# Side-chain swaps in a minibinder against a Vibrio UPF0231 protein

The target was DLR70_12980, a UPF0231 family protein from Vibrio.

Target sequence: MEFEFIKNTLLGEYAVRCNMEHQIVGRWLQEEIGQDLDKLNQVLVLIDKAEQSPAQEFLWTGREISLLVQGDEITVQDNALAYESEHELETDFALYDSESIAACGREDFVALLTQWQSFIQNQGRL

Starting binder, 64 residues: SEVLRLRLQIAETQGRVRGAQAEYAAILREEGSPQTPRAKQTKIRIHMLKYRVFRLKERLREAQ

Co-folded model of the target and the binder:
Amino acid sequence: MEFEFIKNTLLGEYAVRCNMEHQIVGRWLQEEIGQDLDKLNQVLVLIDKAEQSPAQEFLWTGREISLLVQGDEITVQDNALAYESEHELETDFALYDSESIAACGREDFVALLTQWQSFIQNQGRL
Amino acid sequence: SEVLRLRLQIAETQGRVRGAQAEYAAILREEGSPQTPRAKQTKIRIHMLKYRVFRLKERLREAQ
Repeated sequence: MEFEFIKNTLLGEYAVRCNMEHQIVGRWLQEEIGQDLDKLNQVLVLIDKAEQSPAQEFLWTGREISLLVQGDEITVQDNALAYESEHELETDFALYDSESIAACGREDFVALLTQWQSFIQNQGRL
Repeated sequence: SEVLRLRLQIAETQGRVRGAQAEYAAILREEGSPQTPRAKQTKIRIHMLKYRVFRLKERLREAQ
């Protein structure tokens, strides 16, 4: 997973861009976490619990985007996908794009979060 | 045995889908609406678990 952090110095706003396969991950970090480092730490604690209990899944429900953490995999999903259909075929999942749902490994996701934390704490300096 | 590990993970995750679907049905009976926070949260969980089953089946296909 590749990512870039951007500070708009004119507006004082922070943005996250991820590679094509992980677009929703960047959107989740930017919109659900933003500069709220307490919320970021809550997610890090959840991921650590999932590592210690690999048979359990842990749900983090965002306002618009949610996480499912199980073992060493994090799934990031737009909540709208859950509301749109009562009858989903398995082939429907193959049609989803990375703007709506994606999965990534625990190590990549933790690296993203810890580097975002450093970026915010350094006022957007890389 | 990556194939065996993936088959076990698929079966376990499918069981979690069924459990979550049963929980969702119970929530609807108790609360009378699919628009409550509990109902919405459980629906999100069901969909994410189904996606995980899909991902695991893709990895199993690649391992065979």

The site spanned several target strands, which carried L59, L68, T75 and Q77, and neighboring helical segments bearing A82, Y83 and F93. It also included the target's acidic E57, E73 and E88. The starting binder met this surface mainly through its second helix.

All structures and binding outcomes described here came from computational prediction, and none was measured. Each step made one swap in the binder, starting from the best design so far, and was compared with that design.

## 1. R52→S

According to the structural model, R52→S left binding essentially unaffected. On helix 2, the arginine had rested against target Q70, hydrogen-bonded to it and formed a salt bridge with target E73. Serine kept only the hydrogen bond, which suggested that this salt bridge was dispensable. The starting design was retained.

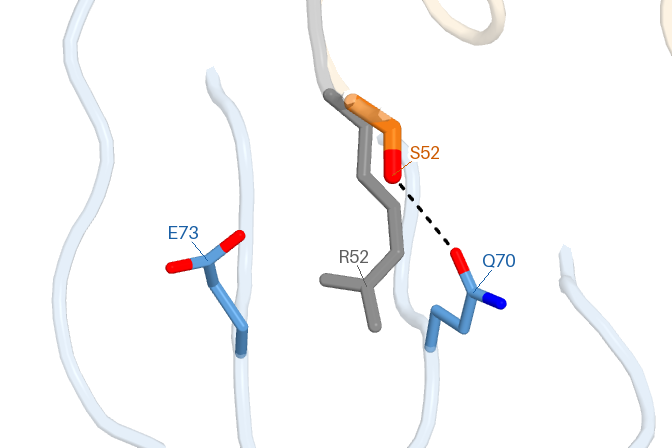
R52→S beside target Q70 and E73, with the old side chain in gray, the new one in orange and target residues in blue. The close-ups each come from a single predicted structure, whose polar contacts are dashed; only those that persist from model to model count as bonds in the text.

## 2. H47→N

H47→N probably made little difference to predicted binding. The helix 2 histidine had hydrogen-bonded to target Q77, E88 and Y96. The smaller asparagine kept the Q77 bond and packing with target A82 and F93, and found a bond to target H87, but no longer reached L81, E88 or Y96. Binder K50 also bonded to the H87 backbone, so new polar contacts may have offset the losses. The swap was not kept.

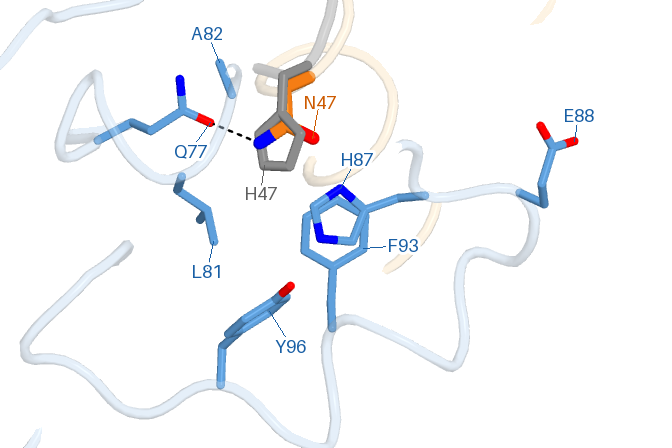
H47→N among target Q77, L81, A82, H87, E88, F93 and Y96.

## 3. K40→M

Introduced into this binder, K40→M was a neutral change for modelled binding. Either side chain lay against target Y83 from helix 2, so the contact seemed not to need lysine's charge. Nearby, binder K43 replaced I44 against the same tyrosine. Lysine stayed.

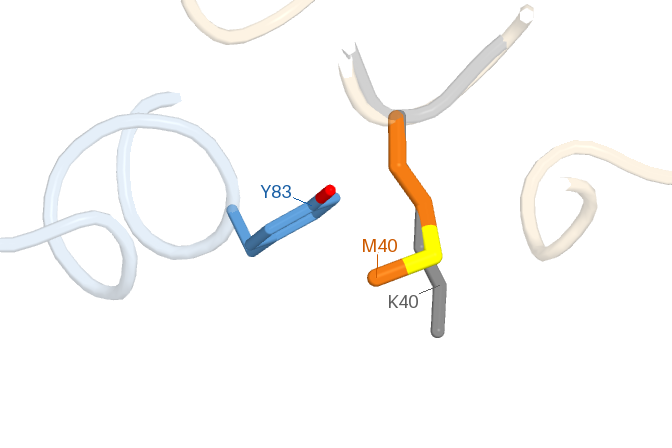
K40→M next to target Y83.

## 4. Q14→E

With Q14→E, the binder was expected to bind about as tightly. Neither residue made a lasting target contact from this helix 1 position. Elsewhere, binder K57 lost its packing with target E90, and binder R59 its salt bridge to target E73, at no evident cost. The swap was set aside.

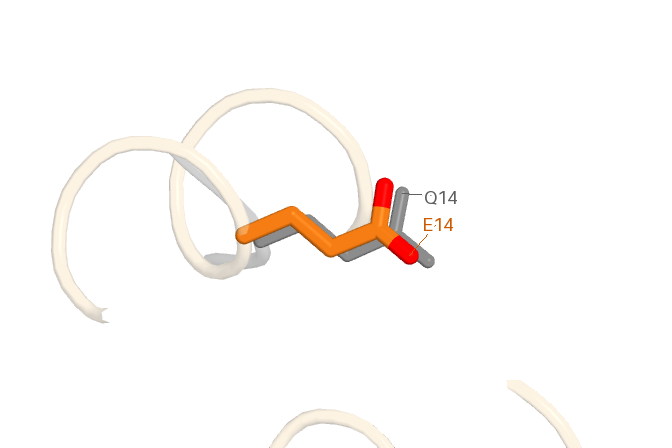
Q14→E, with no target residue near enough to be drawn.

## 5. R52→P

The R52→P variant showed a large loss of predicted affinity. Proline gave up target Q70 and E73 and only grazed T75. Other contacts shifted too, with target Y96 passing from binder H47 to Y51. Since serine had been tolerated here, the missing salt bridge was an unlikely cause. More plausibly, proline, which lacks a backbone amide hydrogen, distorted helix 2, and losing the Q70 bond may have added to the cost. Arginine stayed.

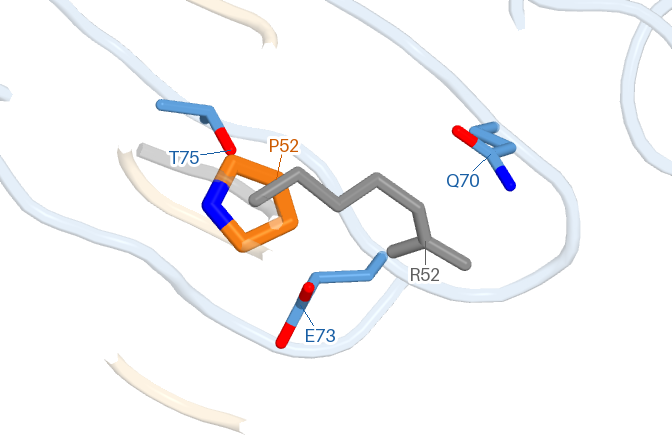
R52→P with target Q70, E73 and T75.

## 6. L49→V

For L49→V against this target, the prediction was no real effect. Leucine on helix 2 had leaned on target E57, whereas the shorter valine only brushed E57 and L68. That packing apparently contributed little, and the swap was not carried forward.

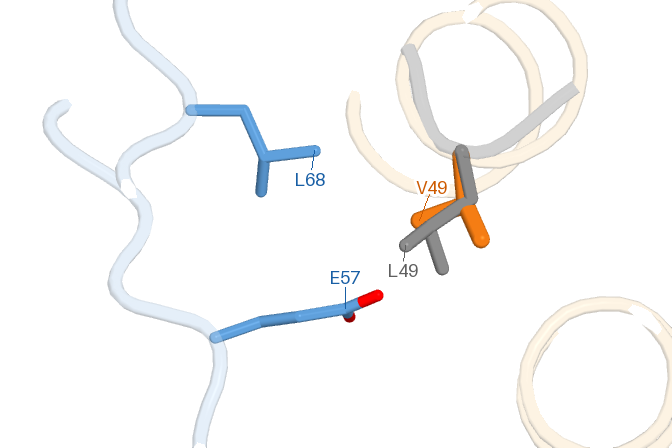
L49→V near target E57 and L68.

## 7. M48→F

According to the structural model, M48→F greatly increased binding. From helix 2, methionine had covered target strand residues S66, L67, L68, T75 and Q77. Phenylalanine held all of these and also reached target L59, while binder L49 eased away from target E57. The broad, rigid ring likely filled this patch better than a flexible chain, burying more nonpolar surface. This variant became the best design so far.

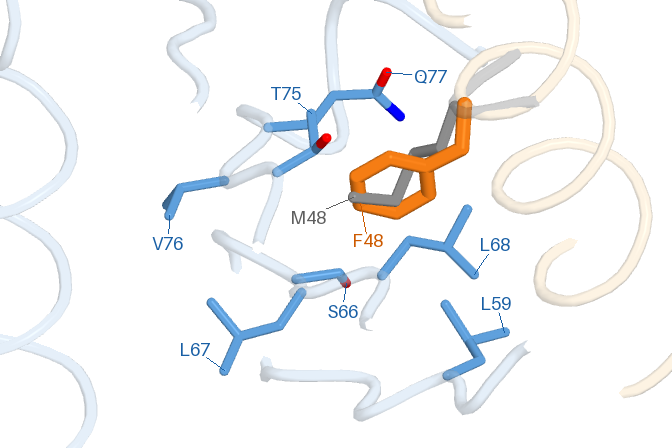
M48→F against target L59, S66, L67, L68, T75, V76 and Q77.

## 8. F48→L

F48→L probably impaired binding, going by the prediction. Leucine still touched target L68, T75 and Q77 but fell short of L59, S66 and L67. Hydrophobic character alone therefore seemed insufficient without the ring's reach across the strands. Phenylalanine was retained.

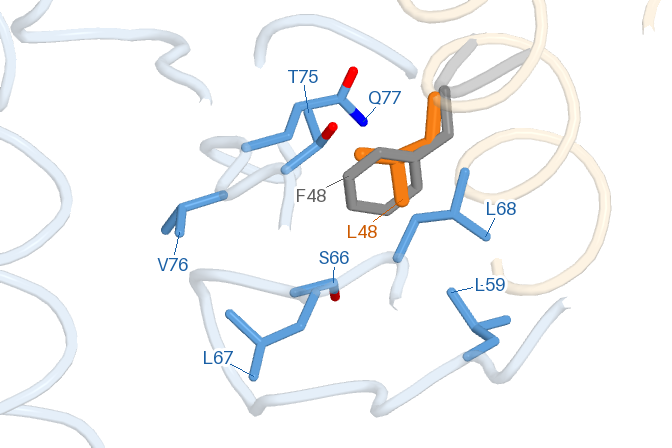
F48→L against target L59, S66, L67, L68, T75, V76 and Q77.

## 9. R59→N

Introduced near the end of helix 2, R59→N was neutral for computed binding. The salt bridge to target E73 disappeared, and asparagine found no stable partner. As at binder position 52, one link to E73 appeared expendable, perhaps because another arginine remained nearby. The swap was not adopted.

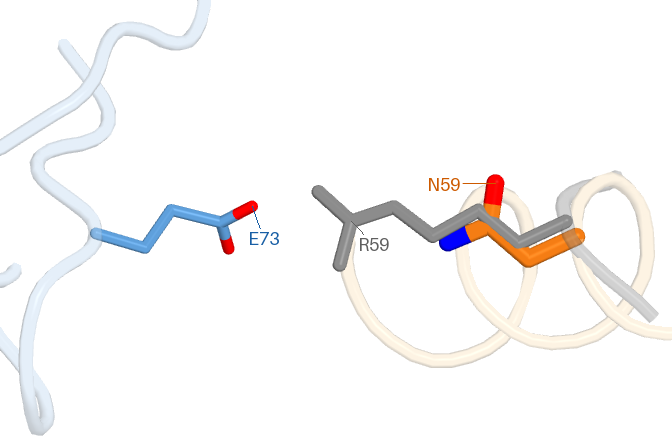
R59→N beside target E73.

## 10. K57→R

With K57→R, the binder was expected to hold on about as tightly as before. Both helix 2 residues formed a salt bridge with target E90, consistent with either positive group serving equally well. An added contact between binder Y51 and target Y96 brought no clear benefit. Lysine stayed.

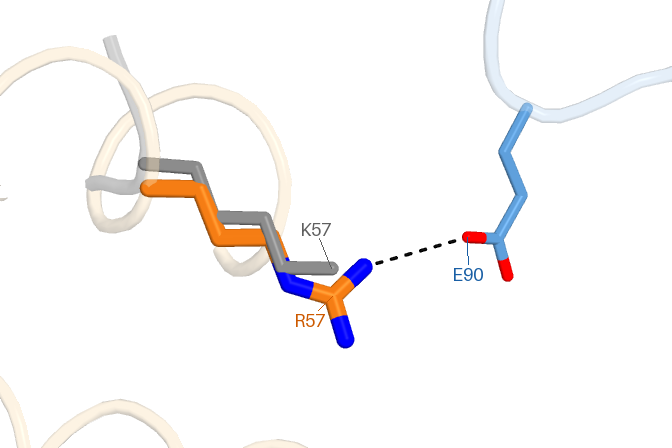
K57→R beside target E90.

## 11. L49→Y

The L49→Y variant lost predicted affinity. Leucine had only skimmed target E57 and L68 in this design, while tyrosine pressed against both and hydrogen-bonded to E57. However, binder R45 lost its salt bridge to that glutamate. The bulky ring may have displaced a more useful interaction, which would also fit the tolerance for the small valine. The swap was dropped.

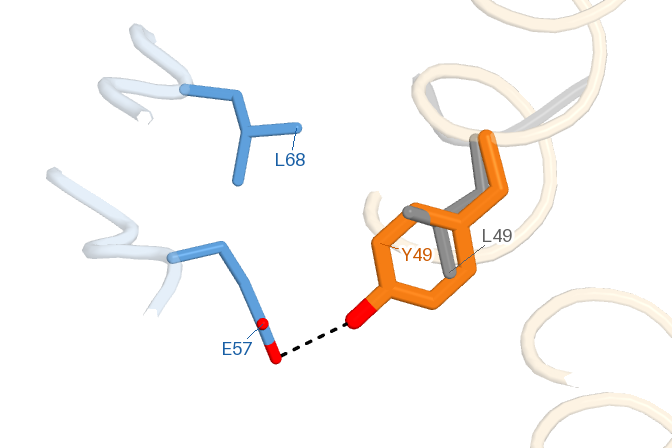
L49→Y near target E57 and L68.

## 12. K50→G

For K50→G against this target, the prediction was favorable. The helix 2 lysine had rested on target F93, and glycine scarcely reached F93 or E88. The new contacts arose on helix 1, where binder Q14, V17 and R18 all met target loop residue L89.

Removing the long side chain may have let that loop settle against the binder. This apparently outweighed glycine's usual cost in a helix, along with the loss of binder H47's hydrogen bond to target E88 and binder K57's salt bridge to target E90. The variant, carrying F48 and G50, became the best design so far.

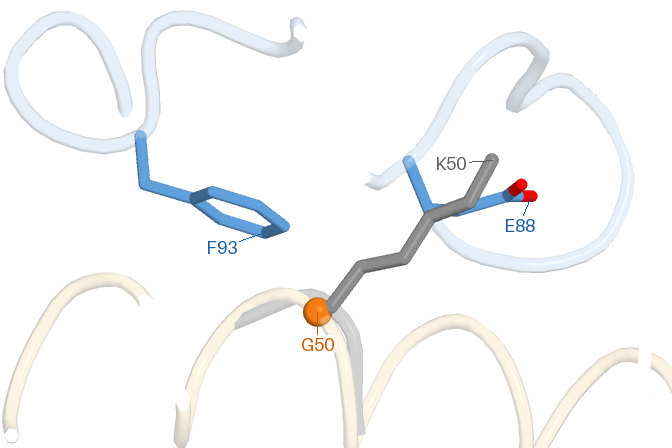
K50→G with target E88 and F93.

## 13. L8→A

According to the structural model, L8→A left binding about the same. Neither side chain engaged the target steadily from this early part of helix 1, so the swap removed nothing evident from the interface. Leucine was kept.

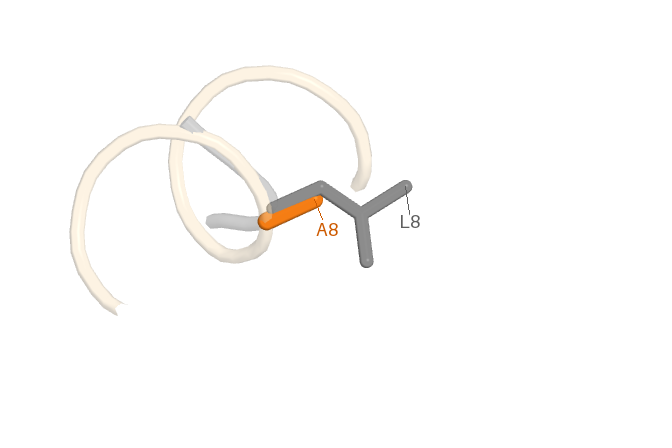
L8→A, with no target residue close enough to show.

## 14. R18→E

R18→E probably weakened modelled binding. Arginine on helix 1 had lain against target L89, while glutamate made no lasting contact. Target E88 also lost its hydrogen bond with binder Q21, its salt bridge with binder K43 and its packing with binder I46. A negative charge plausibly repelled this acidic loop. The swap was discarded.

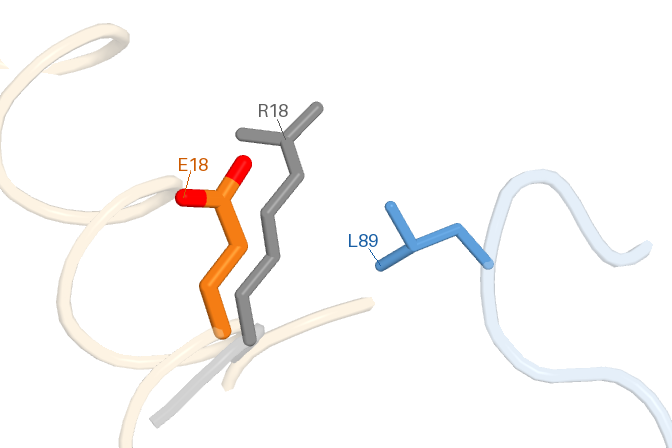
R18→E next to target L89.

## 15. F54→V

Introduced into helix 2, F54→V was a setback for predicted binding. Phenylalanine had spanned target F93 and A94, but valine reached only F93. Binder Q14, V17 and R18 also let go of target L89. The larger ring may have helped position the target segment adjoining that loop, and valine's poorer fit to helices could have contributed. Phenylalanine stayed.

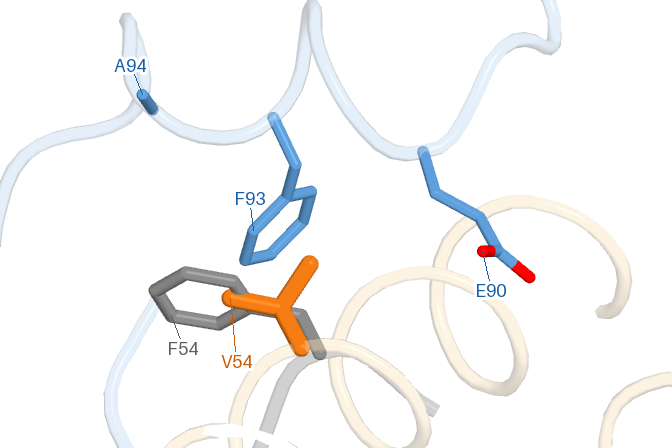
F54→V with target E90, F93 and A94.

## 16. I44→W

With I44→W, the binder was expected to bind less tightly. Isoleucine on helix 2 had sat against target N79 and Y83, with a backbone hydrogen bond to target Q77. Tryptophan touched target T61 and N79 and bonded to the N79 backbone, but gave up Y83 and Q77. Helix 1 again lost target L89. The large indole may have altered how the binder sat, and it was not kept.

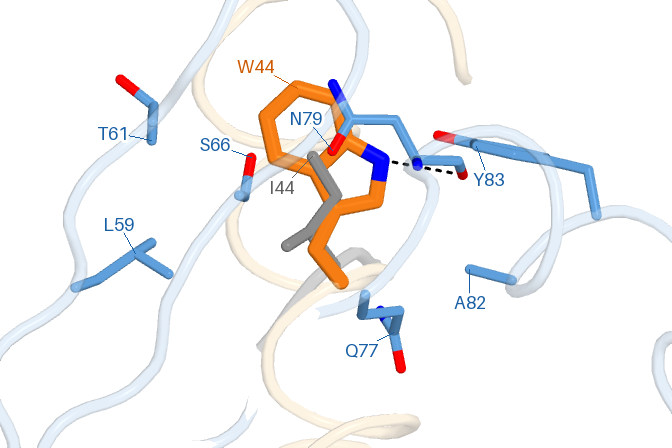
I44→W among target L59, T61, S66, Q77, N79, A82 and Y83.

## 17. F48→M

The F48→M variant suffered a large loss of predicted affinity. Restoring methionine removed contact with target L59 and V76. Farther away, binder Q14 and R18 lost target L89, and binder Q21 lost its bond to target E88. The ring thus appeared to remain important with G50 present, and it was retained.

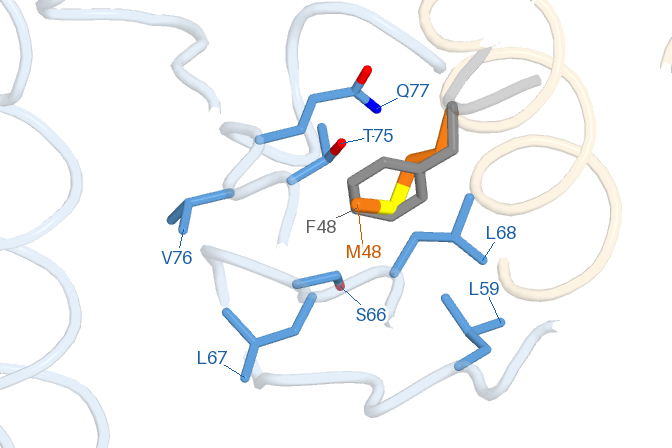
F48→M against target L59, S66, L67, L68, T75, V76 and Q77.

## 18. H47→L

For H47→L against this target, the prediction was unfavorable. Leucine preserved packing with target Q77, L81, A82 and F93, but lost S85, Y96 and the hydrogen bond to Q77. Binder F48 gained a backbone bond to Q77, while helix 1 parted from target L89. Asparagine had kept the Q77 bond and been tolerated, though in an earlier design, so this position seemed to need a polar group. Histidine stayed.

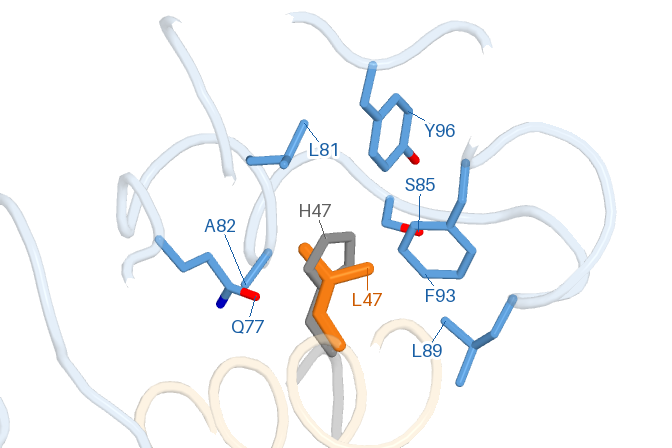
H47→L among target Q77, L81, A82, S85, L89, F93 and Y96.

## 19. R55→A

According to the structural model, R55→A decreased binding. This helix 2 arginine had stretched along target E73 and A103 and formed a salt bridge with E73. Alanine kept none of this, and binder Q14 lost target L89. Because other salt bridges to E73 had been expendable, the packing of R55 may have mattered as much as its charge, although the swap did not separate the two. Arginine was retained.

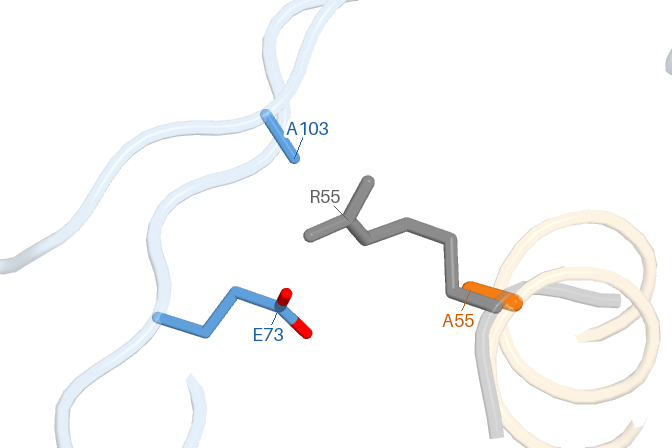
R55→A beside target E73 and A103.

## The final design

The best design overall was M48→F + K50→G, reached at step 12. It was predicted to bind far better than the starting binder, and its interface was modelled with confidence.

Final sequence: SEVLRLRLQIAETQGRVRGAQAEYAAILREEGSPQTPRAKQTKIRIHFLGYRVFRLKERLREAQ

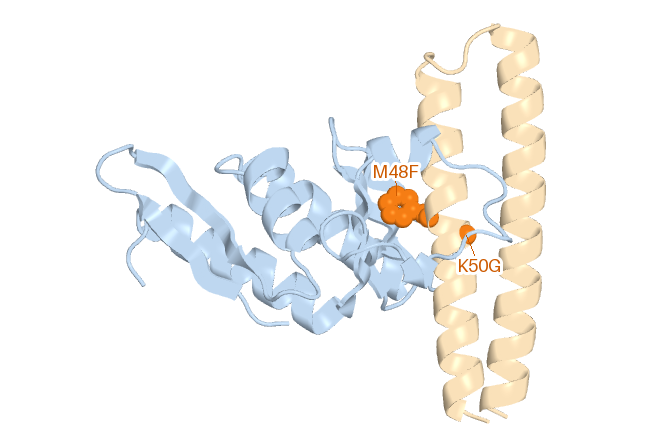
The whole final complex, with the target in pale blue, the binder in pale orange and the M48→F + K50→G changes as orange spheres.

## What this target wants from a binder

The predictions favored an interface carried by helix 2, with phenylalanine at binder position 48 spread across the target strands around L59, L68 and T75. Around it, they preferred isoleucine to tryptophan at 44, a hydrogen-bonding side chain at 47 facing target Q77, phenylalanine at 54 against target F93 and A94, and arginine at 55 along target E73 and A103.

They also favored glycine over lysine at binder position 50, apparently leaving room for the target's E88 and L89 to meet helix 1, where arginine suited position 18 better than glutamate. Every later swap that lowered predicted binding also lost some contact with L89. Binder positions 8, 14, 40, 57 and 59 each tolerated the one alternative tried, although 14 was tested before it touched the target.

The predictions argued against proline at binder position 52, leucine or methionine at 48, a negative charge facing the acidic loop, and bulky rings at 44 or 49, where new contacts came at the expense of existing ones.